# Substitutions in a minibinder against ClpS

The target was the ATP-dependent Clp protease adapter ClpS from Sinorhizobium.

Target sequence: MSDNDAAAKPKIKTKPKLERPRLYKVMLVNDDYTPREFVVMVLKAVFHMSEETGYRVMMTAHKLGTSVVVVCARDIAESKAKEATELGKEAGFPLLFTTEPEE

Starting binder sequence: PPLELTEEERAEAEALMNEYRAEFMKAFREILEARDKGGRVSLERLIELLNEFIEELHAKFPSFDDRKIDEILREFFFF

Structure prediction before any mutation:
Amino acid sequence: MSDNDAAAKPKIKTKPKLERPRLYKVMLVNDDYTPREFVVMVLKAVFHMSEETGYRVMMTAHKLGTSVVVVCARDIAESKAKEATELGKEAGFPLLFTTEPEE
Amino acid sequence: PPLELTEEERAEAEALMNEYRAEFMKAFREILEARDKGGRVSLERLIELLNEFIEELHAKFPSFDDRKIDEILREFFFF
């Protein structure tokens, strides 16, 4: 029966820890040796961007040195930045995606 | 300064690069697909396309030296 709330619930914490996960930005870093179309292809494949959005993100990094690709949980941001960077490395390009806190 | 590329040279080089963009995209897709299948990654097709583009640039602009070709690639091909 449901009369024993305390017995079935391991809720000793009267004030729950309401912690927002710290968010991280994945940053695309410009370089002069990676082909533009390859950058767009990586943005489409790893970050699921449309071609139009990928081109705009790429051109922002081209013009400003970096651009924000996505903001997400730390482990996801680090995993995707590593995946995208490794695609460039395997193709022979110095393509770099980094992570940093959103603050 | 006007000693690098004229506006017309730049526009013609851009138009030529645009003719190649679909082939470059296809070559890059093939590189990524080969990597996903665990196959050997080859840059051969990419190098062929780039050489064809450079050869066409030289045909259009016989006086271009390597520095002007590099400027076109920097402006329209490289990130």
């Amino acid at each position: 029966m449901s009369d024993n709330d305390a017995a079935a619930k391991p809720k000793i914490k009267t004030k729950p820890k309401l912690e927002r996960p710290r968010l991280y930005k994945v940053m695309l870093v410009n370089d002069d040796y990676t082909p533009r179309e390859f950058v767009v292809m990586v943005l489409k494949a790893v970050f699921h961007m449309s071609e139009e959005t990928g081109y705009r993100v790429m051109m922002t990094a081209h013009k400003l040195g970096t651009s924000v690709v996505v903001v997400c949980a730390r482990d996801i941001a680090e995993s995707k930045a590593k995946e995208a960077t490794e695609l460039g490395k395997e193709a022979g390009f110095p393509l770099l995606f980094t992570t940093e806190p959103e603050e | 300064p006007p000693l690098e590329l004229t506006e017309e040279e730049r526009a013609e080089a851009e138009a030529l690069m645009n003719e190649y963009r679909a082939e470059f995209m296809k070559a890059f897709r093939e590189i990524l697909e080969a990597r996903d299948k665990g196959g050997r990654v080859s840059l051969e097709r990419l190098i062929e396309l780039l050489n064809e583009f450079i050869e066409e640039l030289h045909a259009k602009f016989p006086s271009f030296d390597d520095r002007k070709i590099d400027e076109i690639l920097r402006e329209f091909f490289f990130f």

All structures and outcomes described here were computed predictions, and none was tested experimentally.

## Phenylalanine 79 to tyrosine

The predicted outcome of changing the binder's last residue, phenylalanine 79, to tyrosine was a loss of engagement. Phe79 had filled a target pocket that included Leu28, Val39 and Met58, while its backbone hydrogen-bonded to target Thr34 and His62. Tyrosine kept those bonds and added one to the backbone of target Val29, which perhaps did not repay the cost of burying a hydroxyl. The starting design remained the baseline.

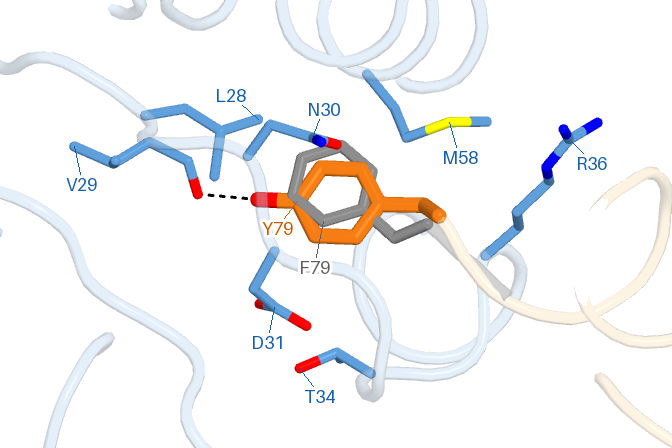
Phenylalanine 79 to tyrosine, with the old side chain gray, the new one orange, and target residues including Leu28, Val29 and Met58 blue. Here and below, any dashes link polar atoms that lie close in one sampled model; the discussion ignores those that don't recur across predictions.

## Phenylalanine 77 to threonine

Phenylalanine 77 to threonine greatly destabilized the modelled complex. In the binder's third helix, Phe77 had rested against target Pro35 and formed a backbone hydrogen bond with target Arg36. The mutant could not be placed reliably, suggesting that a small polar side chain was a poor replacement for a ring against proline.

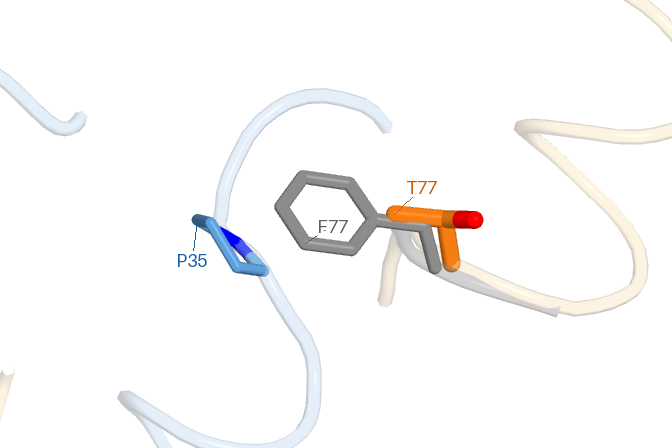
Phenylalanine 77 to threonine, beside target Pro35.

## Alanine 34 to serine, leucine 43 to phenylalanine, phenylalanine 79 to valine

In predicted binding, this triple mutant fell far short of the baseline. Binder position 34 made no lasting contact either way, while the loop residue Phe43 reached target Phe38, Glu90 and Ala91. Val79 kept the terminal backbone bonds but lost contacts including target Leu28 and Met58. No one substitution could be blamed.

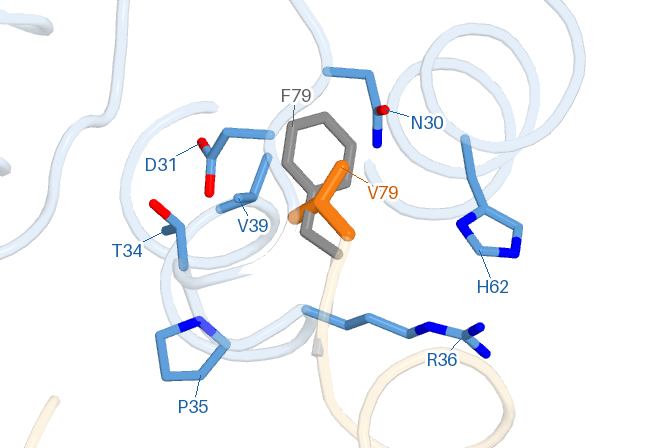
Phenylalanine 79 to valine, near target Asn30, Thr34, Val39 and His62.

## Phenylalanine 76 to aspartate, phenylalanine 77 to aspartate

The two aspartates rendered the binder far less sticky in the prediction. Phe76 had only grazed target Arg36, whereas Phe77 had covered target Pro35. No dependable arrangement emerged, so the nearby arginine apparently could not compensate for trading rings for negative charges.

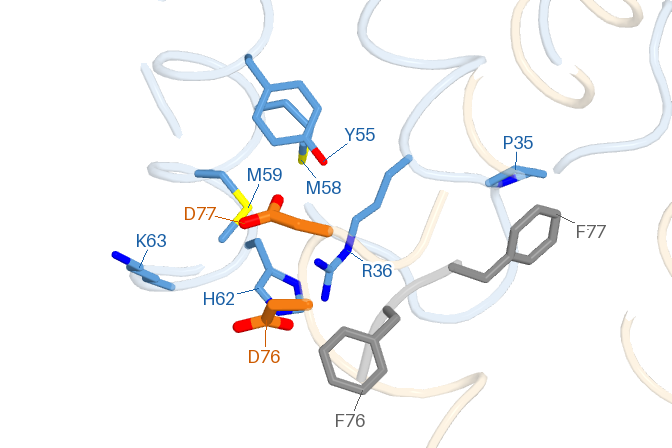
Phenylalanines 76 and 77 to aspartate, overlaid on the earlier pose near target Pro35, Arg36 and His62.

## Methionine 25 to glutamate, phenylalanine 79 to isoleucine

This pair was expected to lower affinity sharply. In the binder's first helix, Met25 had lain against target Glu37 and Met41. Glutamate instead placed a negative charge near target Glu37 and Glu51, a plausible source of repulsion. Ile79 still occupied the pocket, and its share of the loss was unresolved.

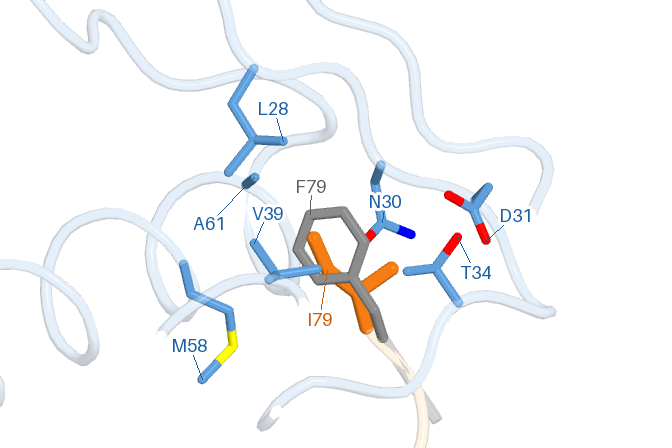
Phenylalanine 79 to isoleucine, among target Leu28, Val39 and Met58.

## Arginine 29 to histidine, leucine 43 to serine, phenylalanine 79 to tyrosine

With these substitutions, the binder was predicted to bind less avidly than the baseline. His29 preserved the contact with target Met41, and Ser43 touched target Ala91. Tyr79 again bonded to target Val29 and, having been unfavorable alone, probably contributed to the loss.

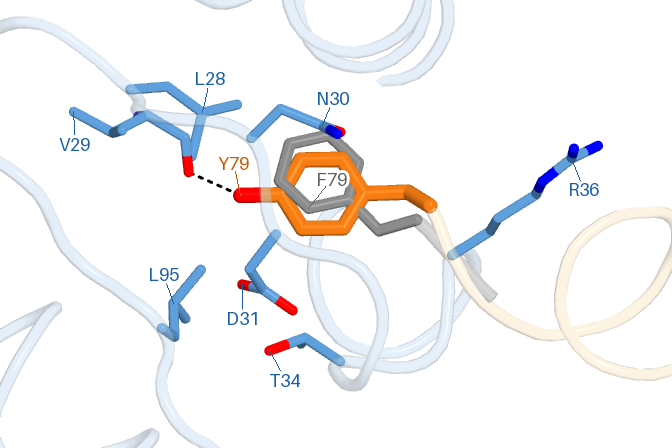
Phenylalanine 79 to tyrosine, near target Leu28, Val29 and Leu95.

## Arginine 21 to alanine, arginine 29 to lysine, leucine 32 to glutamate

The computed outcome of these first-helix substitutions was weaker engagement. Ala21 gave up a salt bridge with target Glu37, and Lys29 lost hold of target Met41. Glu32 gained a salt bridge to target Lys44 but surrendered leucine's contacts with target Phe38 and Leu87. The new ion pair seemed too little to offset the losses.

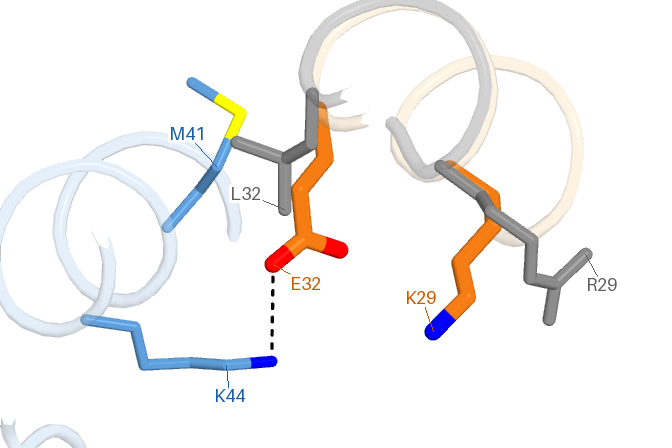
Leucine 32 to glutamate and arginine 29 to lysine near target Met41 and Lys44, with the old binder overlaid on the new pose.

## Phenylalanine 28 to tyrosine

Phenylalanine 28 to tyrosine destabilized the predicted complex. The original first-helix ring had met target Pro35, Glu37, Phe38 and Phe93, and tyrosine exchanged the last of these for Met41. The larger, more polar side chain may have fitted this mostly apolar patch less well.

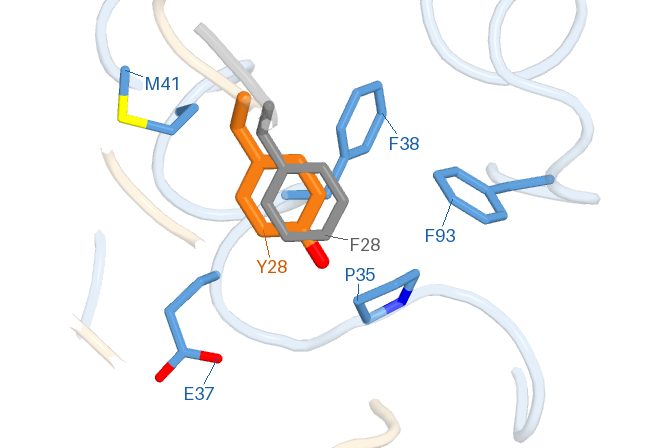
Phenylalanine 28 to tyrosine, among target Pro35, Glu37, Phe38, Met41 and Phe93.

## Arginine 21 to asparagine

The arginine 21 to asparagine mutant underperformed the baseline in modelled binding. Short, neutral asparagine could not keep the salt bridge to target Glu37. Although packing shifted elsewhere, the missing charge pair was the simplest explanation.

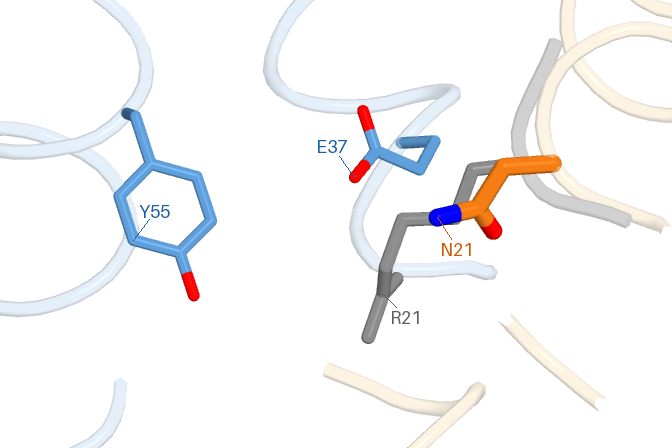
Arginine 21 to asparagine, near target Glu37 and Tyr55.

## Isoleucine 31 to valine, phenylalanine 78 to tyrosine, phenylalanine 79 to valine

Together, these substitutions were predicted to make the binder stickier, and all three entered the baseline. Val31 lost a glancing contact with target Ala91. In the terminal loop, Phe78 had leaned on target Tyr33, while Tyr78 also reached target Asp32 and Thr34, polar neighbors that may suit its hydroxyl. Val79 contacted target Val39 and Met58, and binder Leu43 and Arg74 gained target Phe93 and Asp32, respectively. Val79 had also appeared in a much poorer mutant, so its companions seemed to matter.

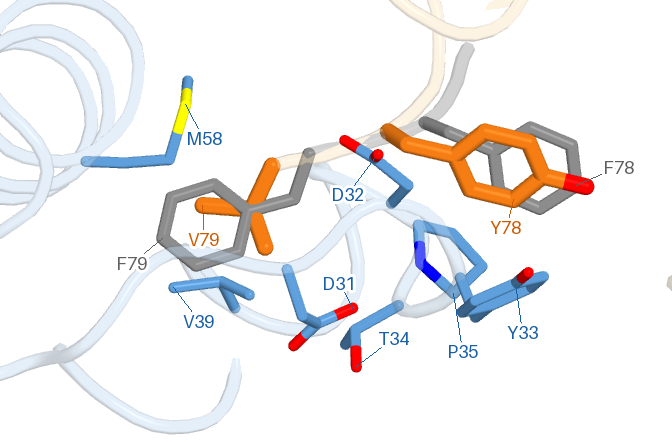
Phenylalanine 79 to valine and phenylalanine 78 to tyrosine, near target Asp32, Tyr33, Val39 and Met58.

## Proline 2 to lysine, arginine 74 to glutamate, glutamate 75 to aspartate

This combination was expected to reduce affinity greatly. Binder position 2 stayed off the interface, and Asp75 retained a backbone hydrogen bond to target Arg36. Glu74 lost arginine's contact with the acidic target Asp32, making charge reversal a likely cause, though it was not tested alone.

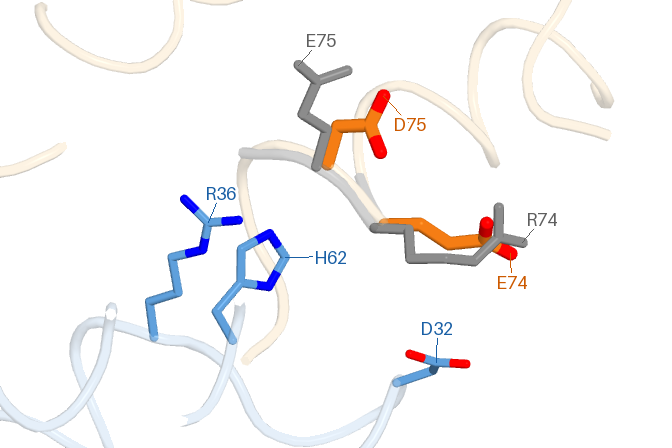
Arginine 74 to glutamate and glutamate 75 to aspartate, near target Asp32, Arg36 and His62.

## Leucine 32 to glutamine, phenylalanine 76 to glutamate, valine 79 to threonine

This mutant was predicted to bind far less avidly than the baseline. Leu32 had touched target Met41, the Phe76 backbone had bonded to target Arg36, and Val79 had sat in the pocket. Making all three polar may have removed too much hydrophobic surface, but there was no trustworthy structure to confirm this.

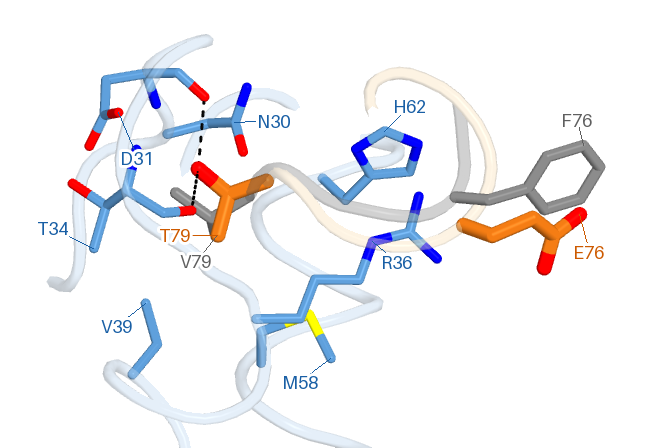
Valine 79 to threonine and phenylalanine 76 to glutamate, near target Arg36, Val39 and Met58.

## Phenylalanine 28 to alanine, isoleucine 47 to asparagine

The predicted outcome of this pair was improved engagement, and both were carried forward. Ala28 kept target Glu37 and Phe38 while releasing Pro35 and Phe93, and binder Leu32 gained target Phe38 and Val42. The smaller residue may have let the first helix settle better. Asn47, in the second helix, made no steady contact, but an indirect contribution remained possible.

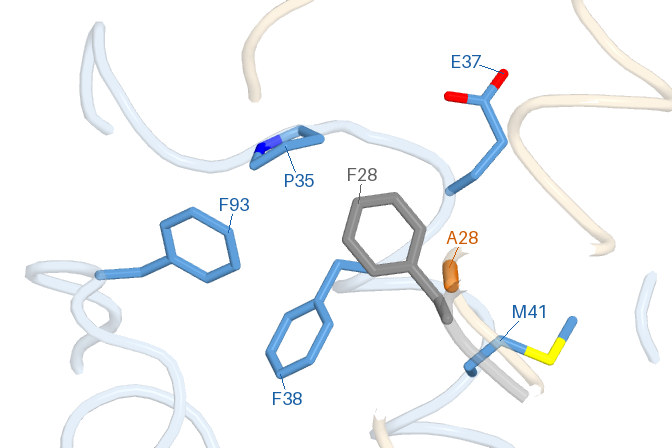
Phenylalanine 28 to alanine, among target Pro35, Glu37, Phe38 and Phe93.

## Alanine 28 to valine, arginine 35 to methionine, tyrosine 78 to lysine

These substitutions severely destabilized the computed complex, leaving its geometry uncertain. They added branching beside target Phe38, removed the charge paired with target Glu90, and took away the ring against target Tyr33. Any of these could have mattered.

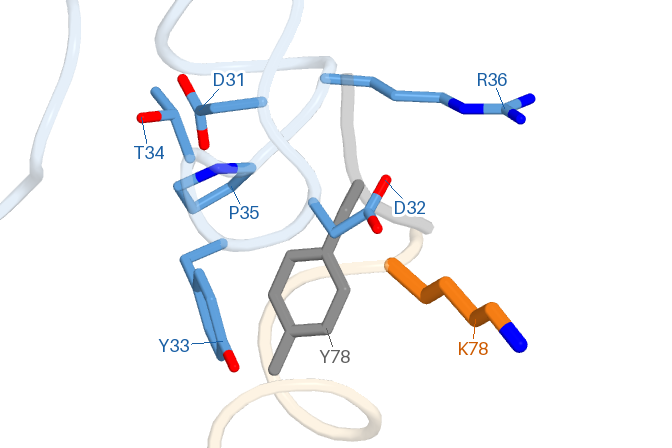
Tyrosine 78 to lysine, near target Asp32, Tyr33 and Thr34.

## Leucine 43 to phenylalanine

The leucine 43 to phenylalanine mutant greatly underperformed the baseline in predicted binding. Leucine had rested on target Phe93, whereas the ring met target Phe38, Glu90 and Ala91. Contacts along the binder's first helix also shifted, suggesting that the bulk disturbed its seating. This substitution may likewise have hurt the earlier triple mutant that carried it.

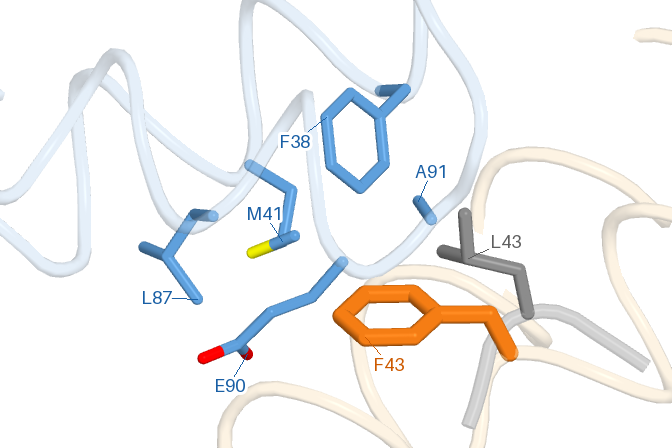
Leucine 43 to phenylalanine near target Phe38, Glu90 and Ala91, with the old binder overlaid on the new pose.

## Arginine 35 to isoleucine

Arginine 35 to isoleucine made the modelled binder stickier and was retained. Arginine had contacted target Leu87 and formed a salt bridge with target Glu90. Isoleucine instead nestled against target Glu90 and Ala91, while binder Val31 gained target Phe38 and binder Met25 gained target Glu51. Compact apolar packing was apparently worth more than the ion pair at this first-helix position.

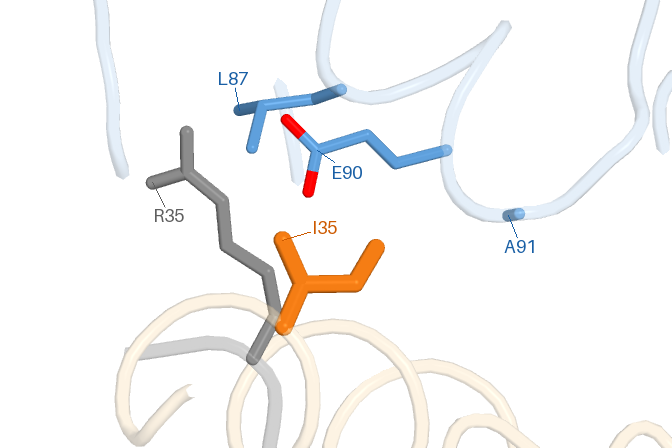
Arginine 35 to isoleucine, beside target Leu87, Glu90 and Ala91.

## The resulting design and the preferences of ClpS

This last mutant was the best overall, with predicted binding far better than at the start. It carried Ala28, Val31, Ile35, Asn47, Tyr78 and Val79.

Final sequence: PPLELTEEERAEAEALMNEYRAEFMKAAREVLEAIDKGGRVSLERLNELLNEFIEELHAKFPSFDDRKIDEILREFFYV

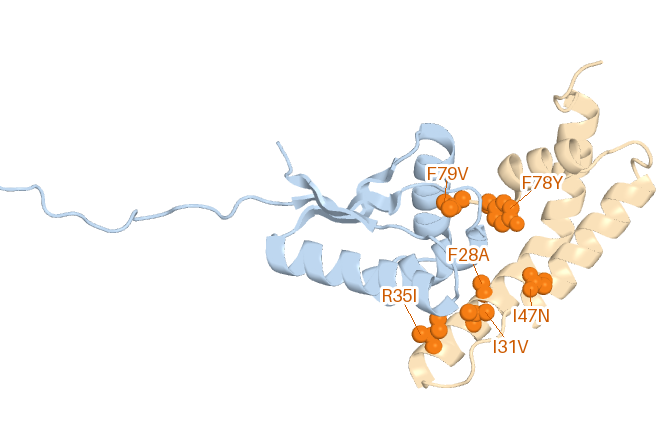
The final complex, with the target pale blue, the binder pale orange, and side chains that differ from the start as orange spheres.

The predictions favored a binder whose C-terminal backbone hydrogen-bonded to target Thr34, Arg36 and His62. Along that segment, they favored Arg74 beside target Asp32, aromatic rings at 77 and 78 over target Pro35 and Tyr33, and an apolar residue at 79 in the pocket. Valine served there in combination with Tyr78 and Val31.

On the first helix, they favored Arg21 paired with target Glu37, and hydrophobic Met25, Leu32 and Ile35 along the target surface around Met41, Phe38 and Ala91. A small Ala28 did well, although it was tried only alongside Asn47.

The single substitutions argued against tyrosine at binder positions 28 and 79, phenylalanine at 43, threonine at 77 and loss of the charge at 21. With less certainty, the combined mutants argued against acidic residues at 25, 32, 74, 76 and 77.